# Reshaping an antibody interface against Aquifex aeolicus aq_668

Target, the uncharacterized protein aq_668: MSSVKFLQNLKRINEEDLRNLMEKGETFVLYVRSERLYDKVKEIFDVDVVFPELAKSFEGIPFYWGDADELKELNVIPPSVLIFKEGKPVEFLQGIKTWAEYTRKLKESLLC

Starting antibody Fv: VH: EVTLKESGPALVKPTQTLTLTCTFSGFSLSTSSVNVGWIRQPPGKALEWLANINWGDIKYYNPSLKNRLTISKDTSKNQVVLTMTNMDPVDTATYYCARIAPDGDTVWGQGTMVTVSS VL: DIQMTQSPSSLSASVGDRVTITCLASEDISVWVAWYQQKPGKAPKLLIYAADFLGSGVPSRFSGSGSGTDYTLTISSLQPEDFATYYCQQLYSYPYTFGGGTKVEIK

Here is the predicted structure of the unmutated complex.
């Protein structure tokens, strides 16, 4: 089993779920990963591990995840962390980032 | 099935602005996100990437073209539009649009030839 | 900017030959390379994405390999319809640069 197990306490969403969240004008964070590419793209493990820790640090904001194959129309390179504010994407964080960069971007996007 | 078709003028005079349109079929820009790019190819030469617009309306441009490029979406017409200012004979090329899919099938339009001459 | 150095720029081969084309990226691009085939007067067609996945409807004689900076397109047994120009493109970071192309000609 891949490191997807670290996401077990976060809600997995598909494209219909994402569309609904956007239509409702929700503010949330979405992690897009790929199980199909897991063995080739080493950064997926790193983000699988760090994303739940980010979720614990930003309580009150929903953190979701999904597989790129179930979110095909996003057409982003896994792994990516996307920040949505009021139903609109405001930040695309491709690949593994430092804790400082993740937390800075989350604060900047959500406080403005 | 998704298809793309480029349209625009076949002939442009030097200094004029080129406007190219990429029209989608089998896919709706109003309800879906896409990653659409423009690529050009001078006769007998290699492919050159020009610009991309992703589904969040974040735009990326070839830095060697010094802000001559503007890319936008018109969701009401199901189109992506590229403008390129101050055209020069060296900009003579076939221009393609493409739905870029790094983890899947990238789909290209058939291309449109643009000649820049007096 | 990430530069893609494609080699050779041209080659001559016979039907049935094994053909190998390489691209070297100036930086680590993980696996994010696509390979395209282009025939005269036609748009490029996707052959390989993410270094080694076949595009839809692409014959199995085409294969890709590589990771990091070194990438290879292989045609295991060249067919008459394979005489074309081939391009690599990195899709890791903007600008999405192409290799210079490899023209495969009949011997």

The site has a hydrophobic patch formed by M22, L74, F84, P89 and F92, and another formed by L37, V41, I77 and P78. Its polar residues include N75, the basic R36 and K40, and the acidic E43, D69 and E73.

Antibody residues are marked HC (heavy chain) or LC (light chain) and numbered sequentially along each chain; unmarked residues belong to the target. At the start, HC W55 covers the first patch, LC W32 covers the second, and LC D52 forms a salt bridge with K40. All structures and outcomes here come from computation, not measurement.

## Mutant 1

What happens with HC S to L at position 33 and LC F to D at position 53?

Prediction: The pair is favored by the calculation and becomes the running best. HC L33 gives up serine's hydrogen bond to the E73 backbone and rests against E73 and L74. LC D53 trades packing against L37 and K40 for a salt bridge with K40. Elsewhere, hydrogen bonds appear from the HC T31 backbone to R19 and from HC N35 to the N75 backbone. Either replacement could account for the gain.

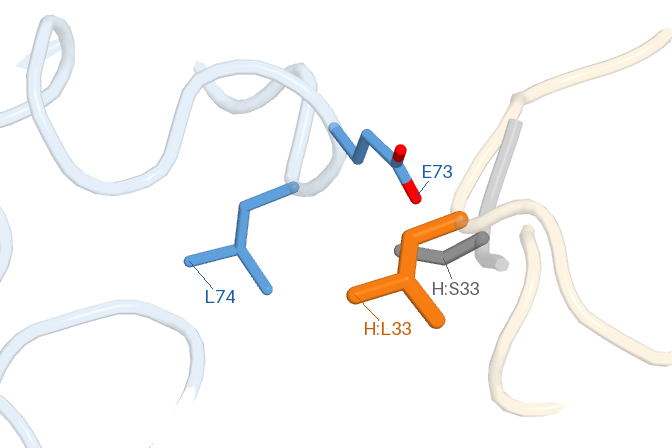
HC S to L at position 33 beside E73 and L74, with the old side chain gray, the new one orange and target residues blue. Dashes in these pictures mark polar contacts in a single prediction; the text goes by what most predictions agree on, which may be fewer bonds.

## Mutant 2

How does D to W at both HC position 103 and LC position 53 fare?

Prediction: The calculation strongly disfavors it relative to the running best. Salt bridges from HC D103 to R36 and LC D53 to K40 disappear. Both tryptophans lie against R36, and HC W103 also meets L37. Two bulky rings may crowd this basic edge, and LC W32 loses contact with V41.

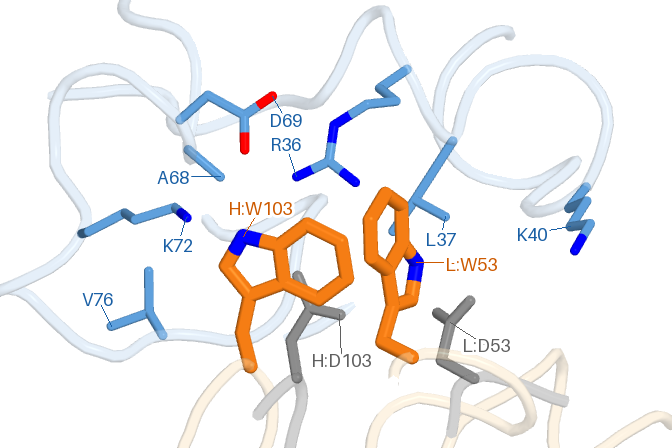
D to W at HC position 103 and LC position 53, with R36, L37 and K40.

## Mutant 3

What does LC S to R at position 30 do?

Prediction: It makes no appreciable difference and is not kept. Serine only grazes V41 and E43, whereas arginine forms a salt bridge with E43. The cost of desolvating and ordering a flexible side chain may cancel that attraction.

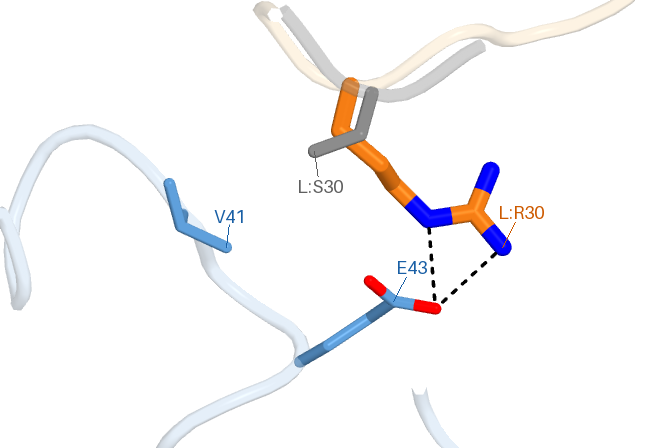
LC S to R at position 30, near V41 and E43.

## Mutant 4

What follows from HC W to L at position 55?

Prediction: The mutant is about level with the running best, which stays. Leucine retains L74, P89 and F92 but loses L82, F84 and a hydrogen bond to the L74 backbone. HC L33 now reaches M22, perhaps compensating for the smaller side chain.

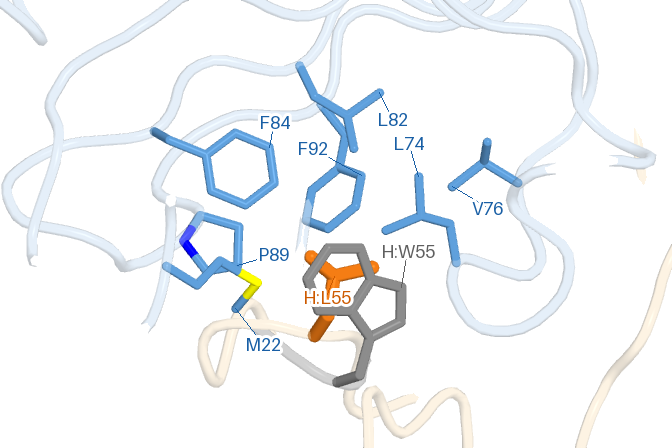
HC W to L at position 55, facing L74, F84, P89 and F92.

## Mutant 5

What about HC L to I at position 33, A to S at position 101 and D to Y at position 103?

Prediction: This set is disfavored by the calculation. HC I33 adds E15 and R19 to its neighbors, while HC S101 loses alanine's faint contact with N75. HC Y103 hydrogen-bonds to S34, R36 and D69 and packs broadly, but sacrifices the R36 salt bridge. The richer contacts do not explain the decline, and no single replacement can be blamed.

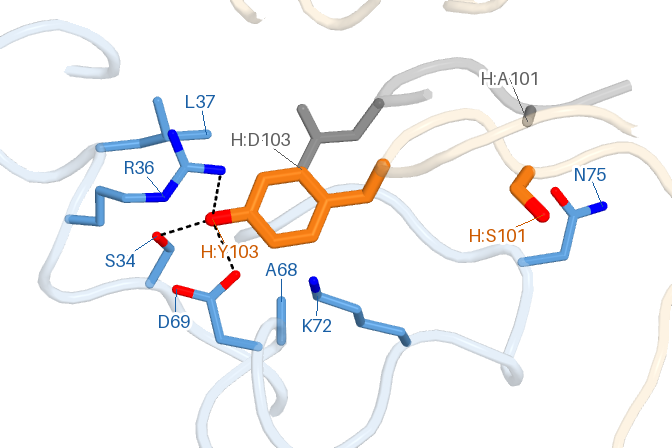
HC D to Y at position 103 and A to S at position 101, with S34, R36, D69 and N75.

## Mutant 6

How do HC L to G at position 33 and LC W to Y at position 32 perform?

Prediction: The calculation disfavors them. HC G33 exchanges side-chain packing for a main-chain hydrogen bond with E73. LC Y32 keeps V41, I77 and P78 and bonds to the P78 backbone, but loses L37. A hydroxyl may be a poor trade for coverage of this nonpolar patch.

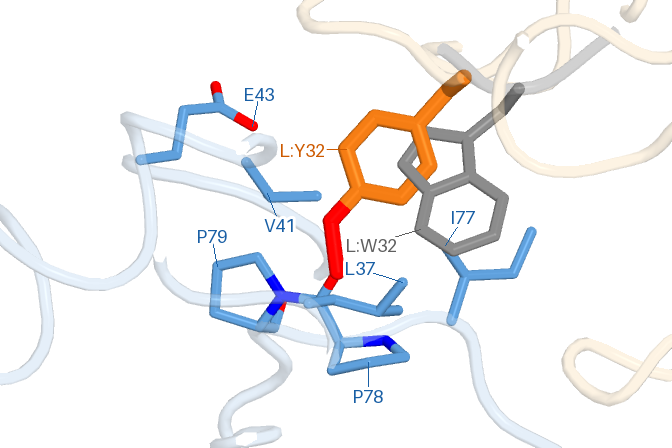
LC W to Y at position 32, among L37, V41, I77 and P78.

## Mutant 7

What results from HC L to G at position 33, W to F at position 55 and D to Y at position 103?

Prediction: The combination is disfavored by the calculation. HC G33 hardly reaches E73, while HC F55 covers the first patch, gaining M22 but losing L82 and the bond to L74. HC Y103 again replaces the R36 salt bridge with hydrogen bonds and packing. Its presence here and in mutant 5 casts suspicion on tyrosine without isolating it.

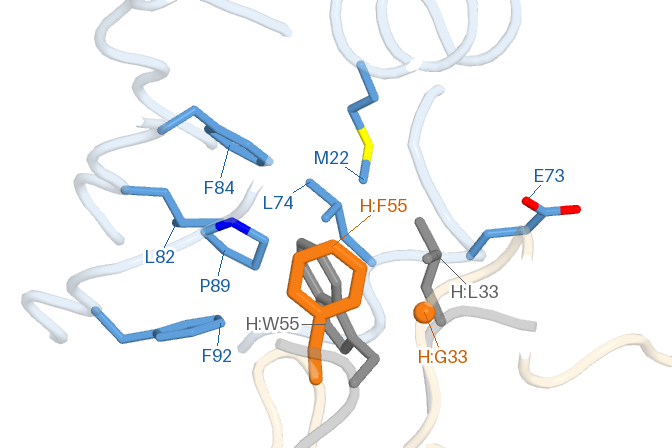
HC W to F at position 55 and L to G at position 33, with M22, E73, L74 and F92.

## Mutant 8

Where do HC G to W at position 56 and LC A to Q at position 50 lead?

Prediction: The calculation is essentially indifferent, so neither is retained. Where glycine only brushes P89, HC W56 spreads across the first patch. LC Q50 keeps the backbone bond to K40, adds a hydrogen bond to R36 and touches L37. Losses may offset these gains: HC L33 leaves L74, and HC N35 loses its bond to N75.

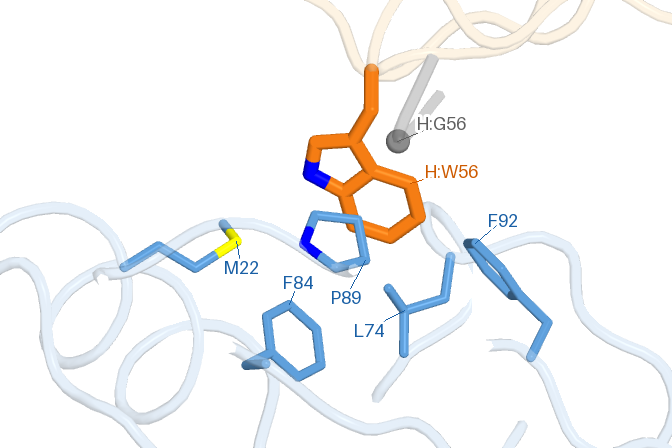
HC G to W at position 56, with M22, L74, F84, P89 and F92.

## Mutant 9

What is the effect of HC L to M at position 33 and I to S at position 58?

Prediction: Together they are disfavored by the calculation. HC M33 extends to L18 and M22 and makes a main-chain bond with N75. HC S58, however, largely withdraws from V90, E91 and F92, against which isoleucine sits. Losing that nonpolar cover plausibly outweighs methionine's reach.

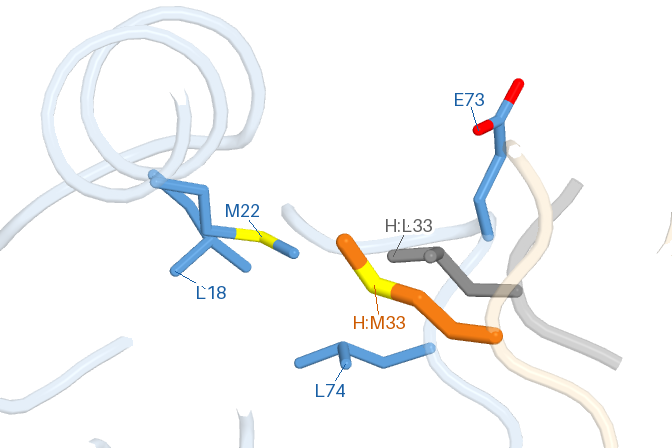
HC L to M at position 33, near L18, M22, E73 and L74.

## Mutant 10

How does HC T to Y at position 31 compare?

Prediction: It is neither favored nor disfavored, and threonine stays. The backbone hydrogen bond to R19 disappears, and tyrosine finds no lasting partner. That bond therefore seems to contribute little.

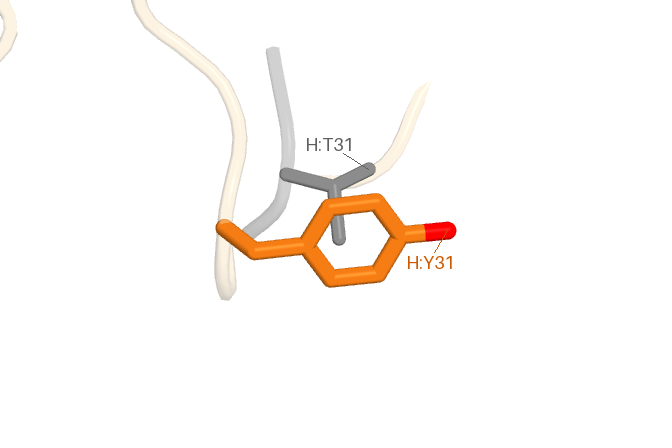
HC T to Y at position 31, with no target residue close enough to draw.

## Mutant 11

What happens with HC L to G at position 33 and LC W to F at position 32?

Prediction: The pair roughly ties with the running best and is set aside. HC G33 again swaps packing for a main-chain bond with E73. LC F32 holds L37, V41 and I77 while releasing P78. Mutant 6 differs only by tyrosine's hydroxyl, so phenylalanine is preferred in this background, possibly because it keeps L37 and buries no polar group.

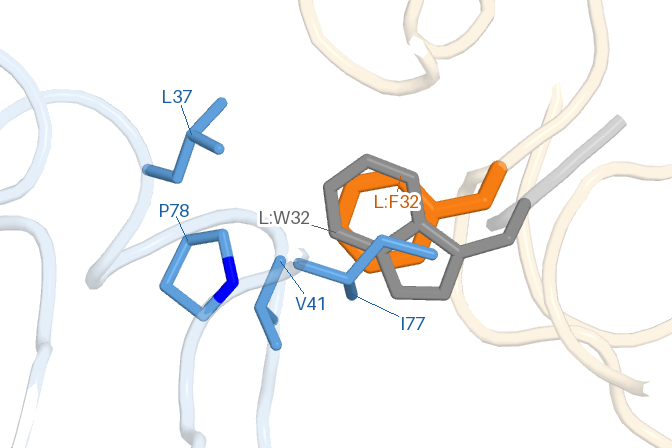
LC W to F at position 32, beside L37, V41, I77 and P78.

## Mutant 12

What about HC L to G at position 33, HC A to T at position 101 and LC W to Y at position 32?

Prediction: The calculation disfavors this mutant. HC G33 bonds to the E73 backbone, and HC T101 meets N75 more closely than alanine does. LC Y32 bonds to the P78 backbone but no longer packs against L37 or P78. Adding threonine does not rescue the replacements of mutant 6.

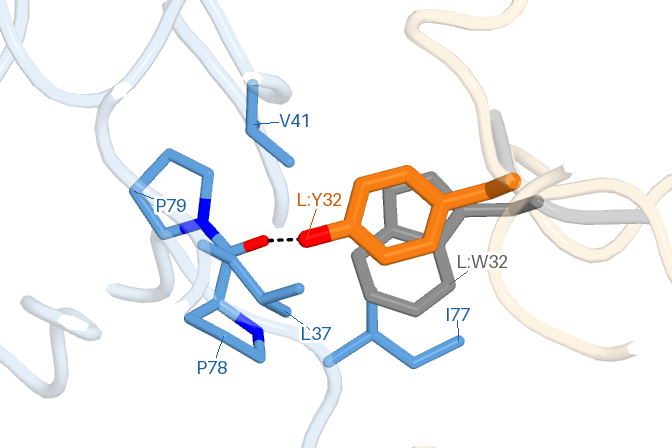
LC W to Y at position 32, with L37, V41, I77, P78 and P79.

## Mutant 13

How do HC L to S at position 33, HC D to L at position 103 and LC D to F at position 53 fare?

Prediction: The outcome is about unchanged, and the running best stays. HC S33 still touches E73 and L74. HC L103 lies against L37 and P78, and LC F53 against L37, at the cost of both aspartates' salt bridges. Those bridges appear replaceable, perhaps by this packing and a new hydrogen bond from LC Y49 to R36.

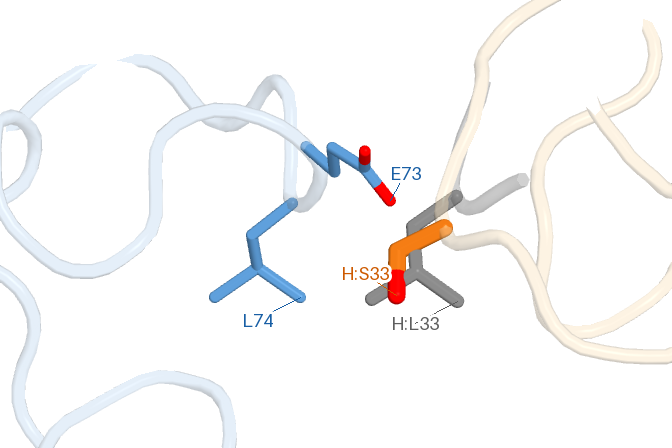
HC L to S at position 33, next to E73 and L74.

## Mutant 14

What follows from HC W to T at position 55, HC I to S at position 100 and LC D to W at position 52?

Prediction: This mutant is heavily disfavored by the calculation. HC T55 keeps only P89 and F92, abandoning L74, L82 and F84. HC S100 still hydrogen-bonds to N75, and LC W52 leans on K40 without the former salt bridge. Uncovering the first patch is a likely cost, though all three replacements may contribute.

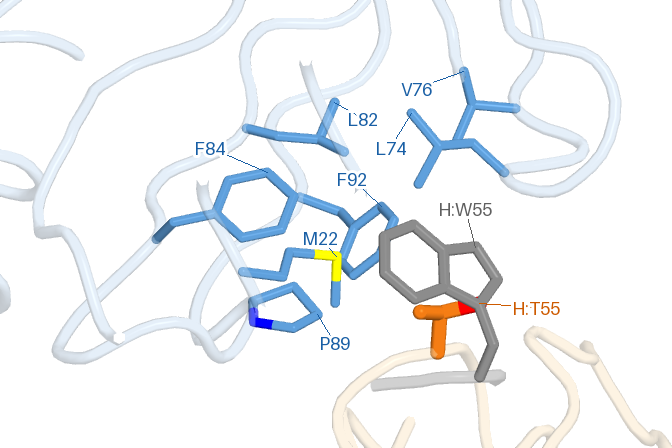
HC W to T at position 55, facing L74, L82, F84, P89 and F92.

## Mutant 15

What results from HC L to I at position 33, W to F at position 55 and A to S at position 101?

Prediction: The calculation favors the trio, and all three enter the running best. HC I33 keeps E73 but releases L74, and HC S101, like alanine, only skims N75. HC F55 gains M22 and holds L74, F84, P89 and F92, losing L82 and the bond to L74. HC N35 also settles against N75. Mutant 5 shares the isoleucine and serine, so the difference lies in having HC F55, keeping HC D103, or both.

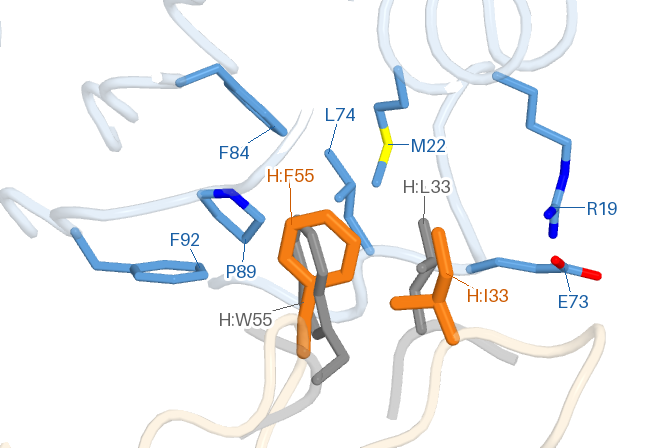
HC W to F at position 55 and L to I at position 33, with M22, E73, L74, F84 and F92.

## Mutant 16

Where do HC I to F at position 58 and S to L at position 101 lead?

Prediction: Against the new running best, they are disfavored by the calculation. HC F58 extends beyond F92 to P89, V90 and E91, and HC L101 presses on N75. Meanwhile HC F55 loses M22 and L74, and HC I33 loses E73. The larger side chains may displace their neighbors from the target.

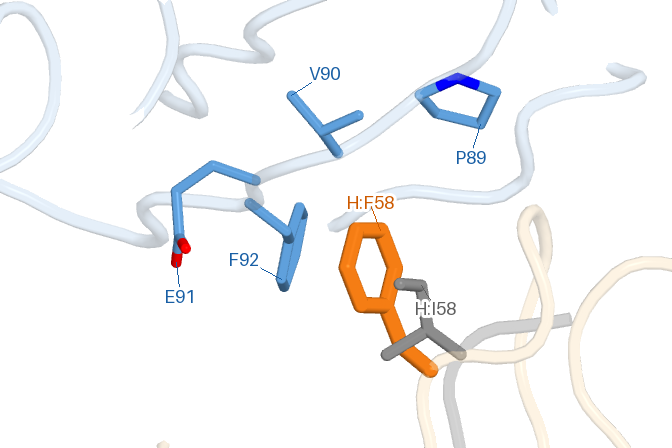
HC I to F at position 58, along P89, V90, E91 and F92.

## Mutant 17

What does LC A to D at position 50 do?

Prediction: It is strongly disfavored by the calculation. The backbone bond to K40 persists, but the carboxylate gains no salt bridge. An unpaired charge near LC D52 and LC D53 may bring repulsion and a desolvation cost. Farther away, HC N35 loses N75 and HC F55 loses M22.

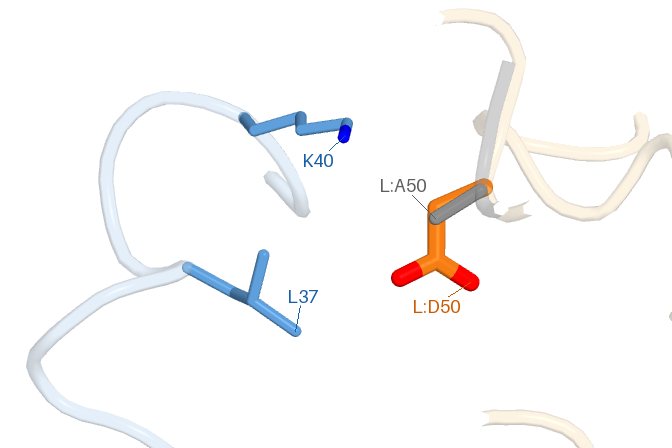
LC A to D at position 50, near L37 and K40.

## Mutant 18

How does HC I to V at position 58 compare?

Prediction: Valine is slightly favored by the calculation and is kept. Both side chains rest on F92, so the contacts do not explain this small gain.

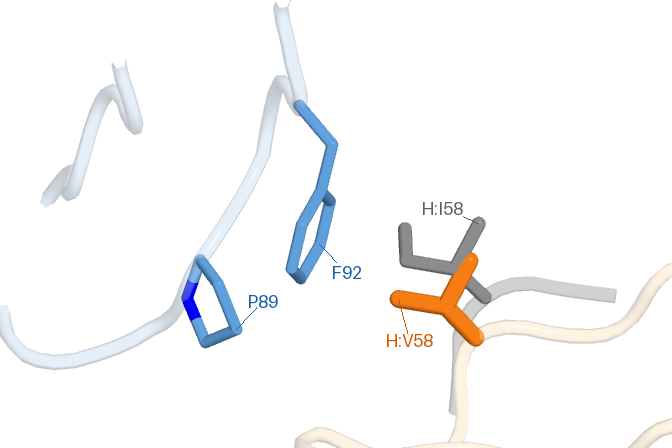
HC I to V at position 58, beside P89 and F92.

## What does this target want from a binder?

The overall best design is mutant 18: VH: EVTLKESGPALVKPTQTLTLTCTFSGFSLSTSIVNVGWIRQPPGKALEWLANINFGDVKYYNPSLKNRLTISKDTSKNQVVLTMTNMDPVDTATYYCARISPDGDTVWGQGTMVTVSS VL: DIQMTQSPSSLSASVGDRVTITCLASEDISVWVAWYQQKPGKAPKLLIYAADDLGSGVPSRFSGSGSGTDYTLTISSLQPEDFATYYCQQLYSYPYTFGGGTKVEIK

It carries HC I33, HC F55, HC V58, HC S101 and LC D53, and the calculation favors it by a wide margin over the start.

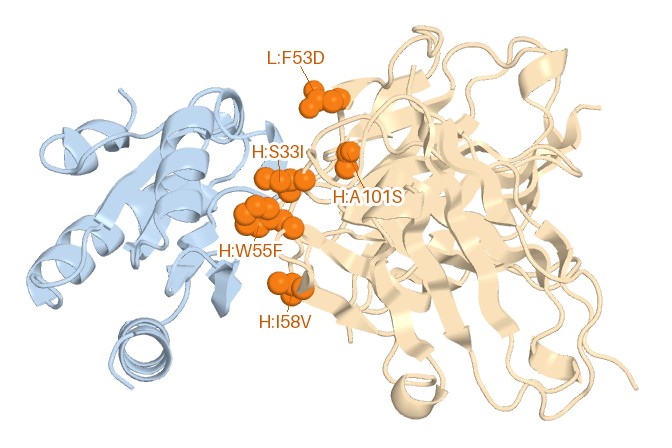
The whole final complex, with the target pale blue, the binder pale orange and side chains that differ from the start as orange spheres.

The predictions favor hydrophobic cover on both patches. HC position 55 carries the first, with phenylalanine in the best design and tryptophan or leucine also accommodated. A compact aliphatic residue at HC position 58 supports it on F92. LC position 32 carries the second patch with tryptophan or phenylalanine. HC position 33 is more permissive, ending as isoleucine against E73.

Around these patches, the favored design pairs LC D52 and LC D53 with K40, and HC D103 with R36, although the latter two aspartates can give way to nonpolar residues in one combination. HC N35 and HC I100 hydrogen-bond to N75, and LC Y92 to E43 and Q94.

The predictions argue most clearly against aspartate at LC position 50 and tyrosine at LC position 32. Combined replacements also caution against small polar residues at HC positions 55 and 58, aromatic rings at HC position 103, and enlarging HC positions 58 and 101 together. Extra contacts alone do not reliably improve predicted binding.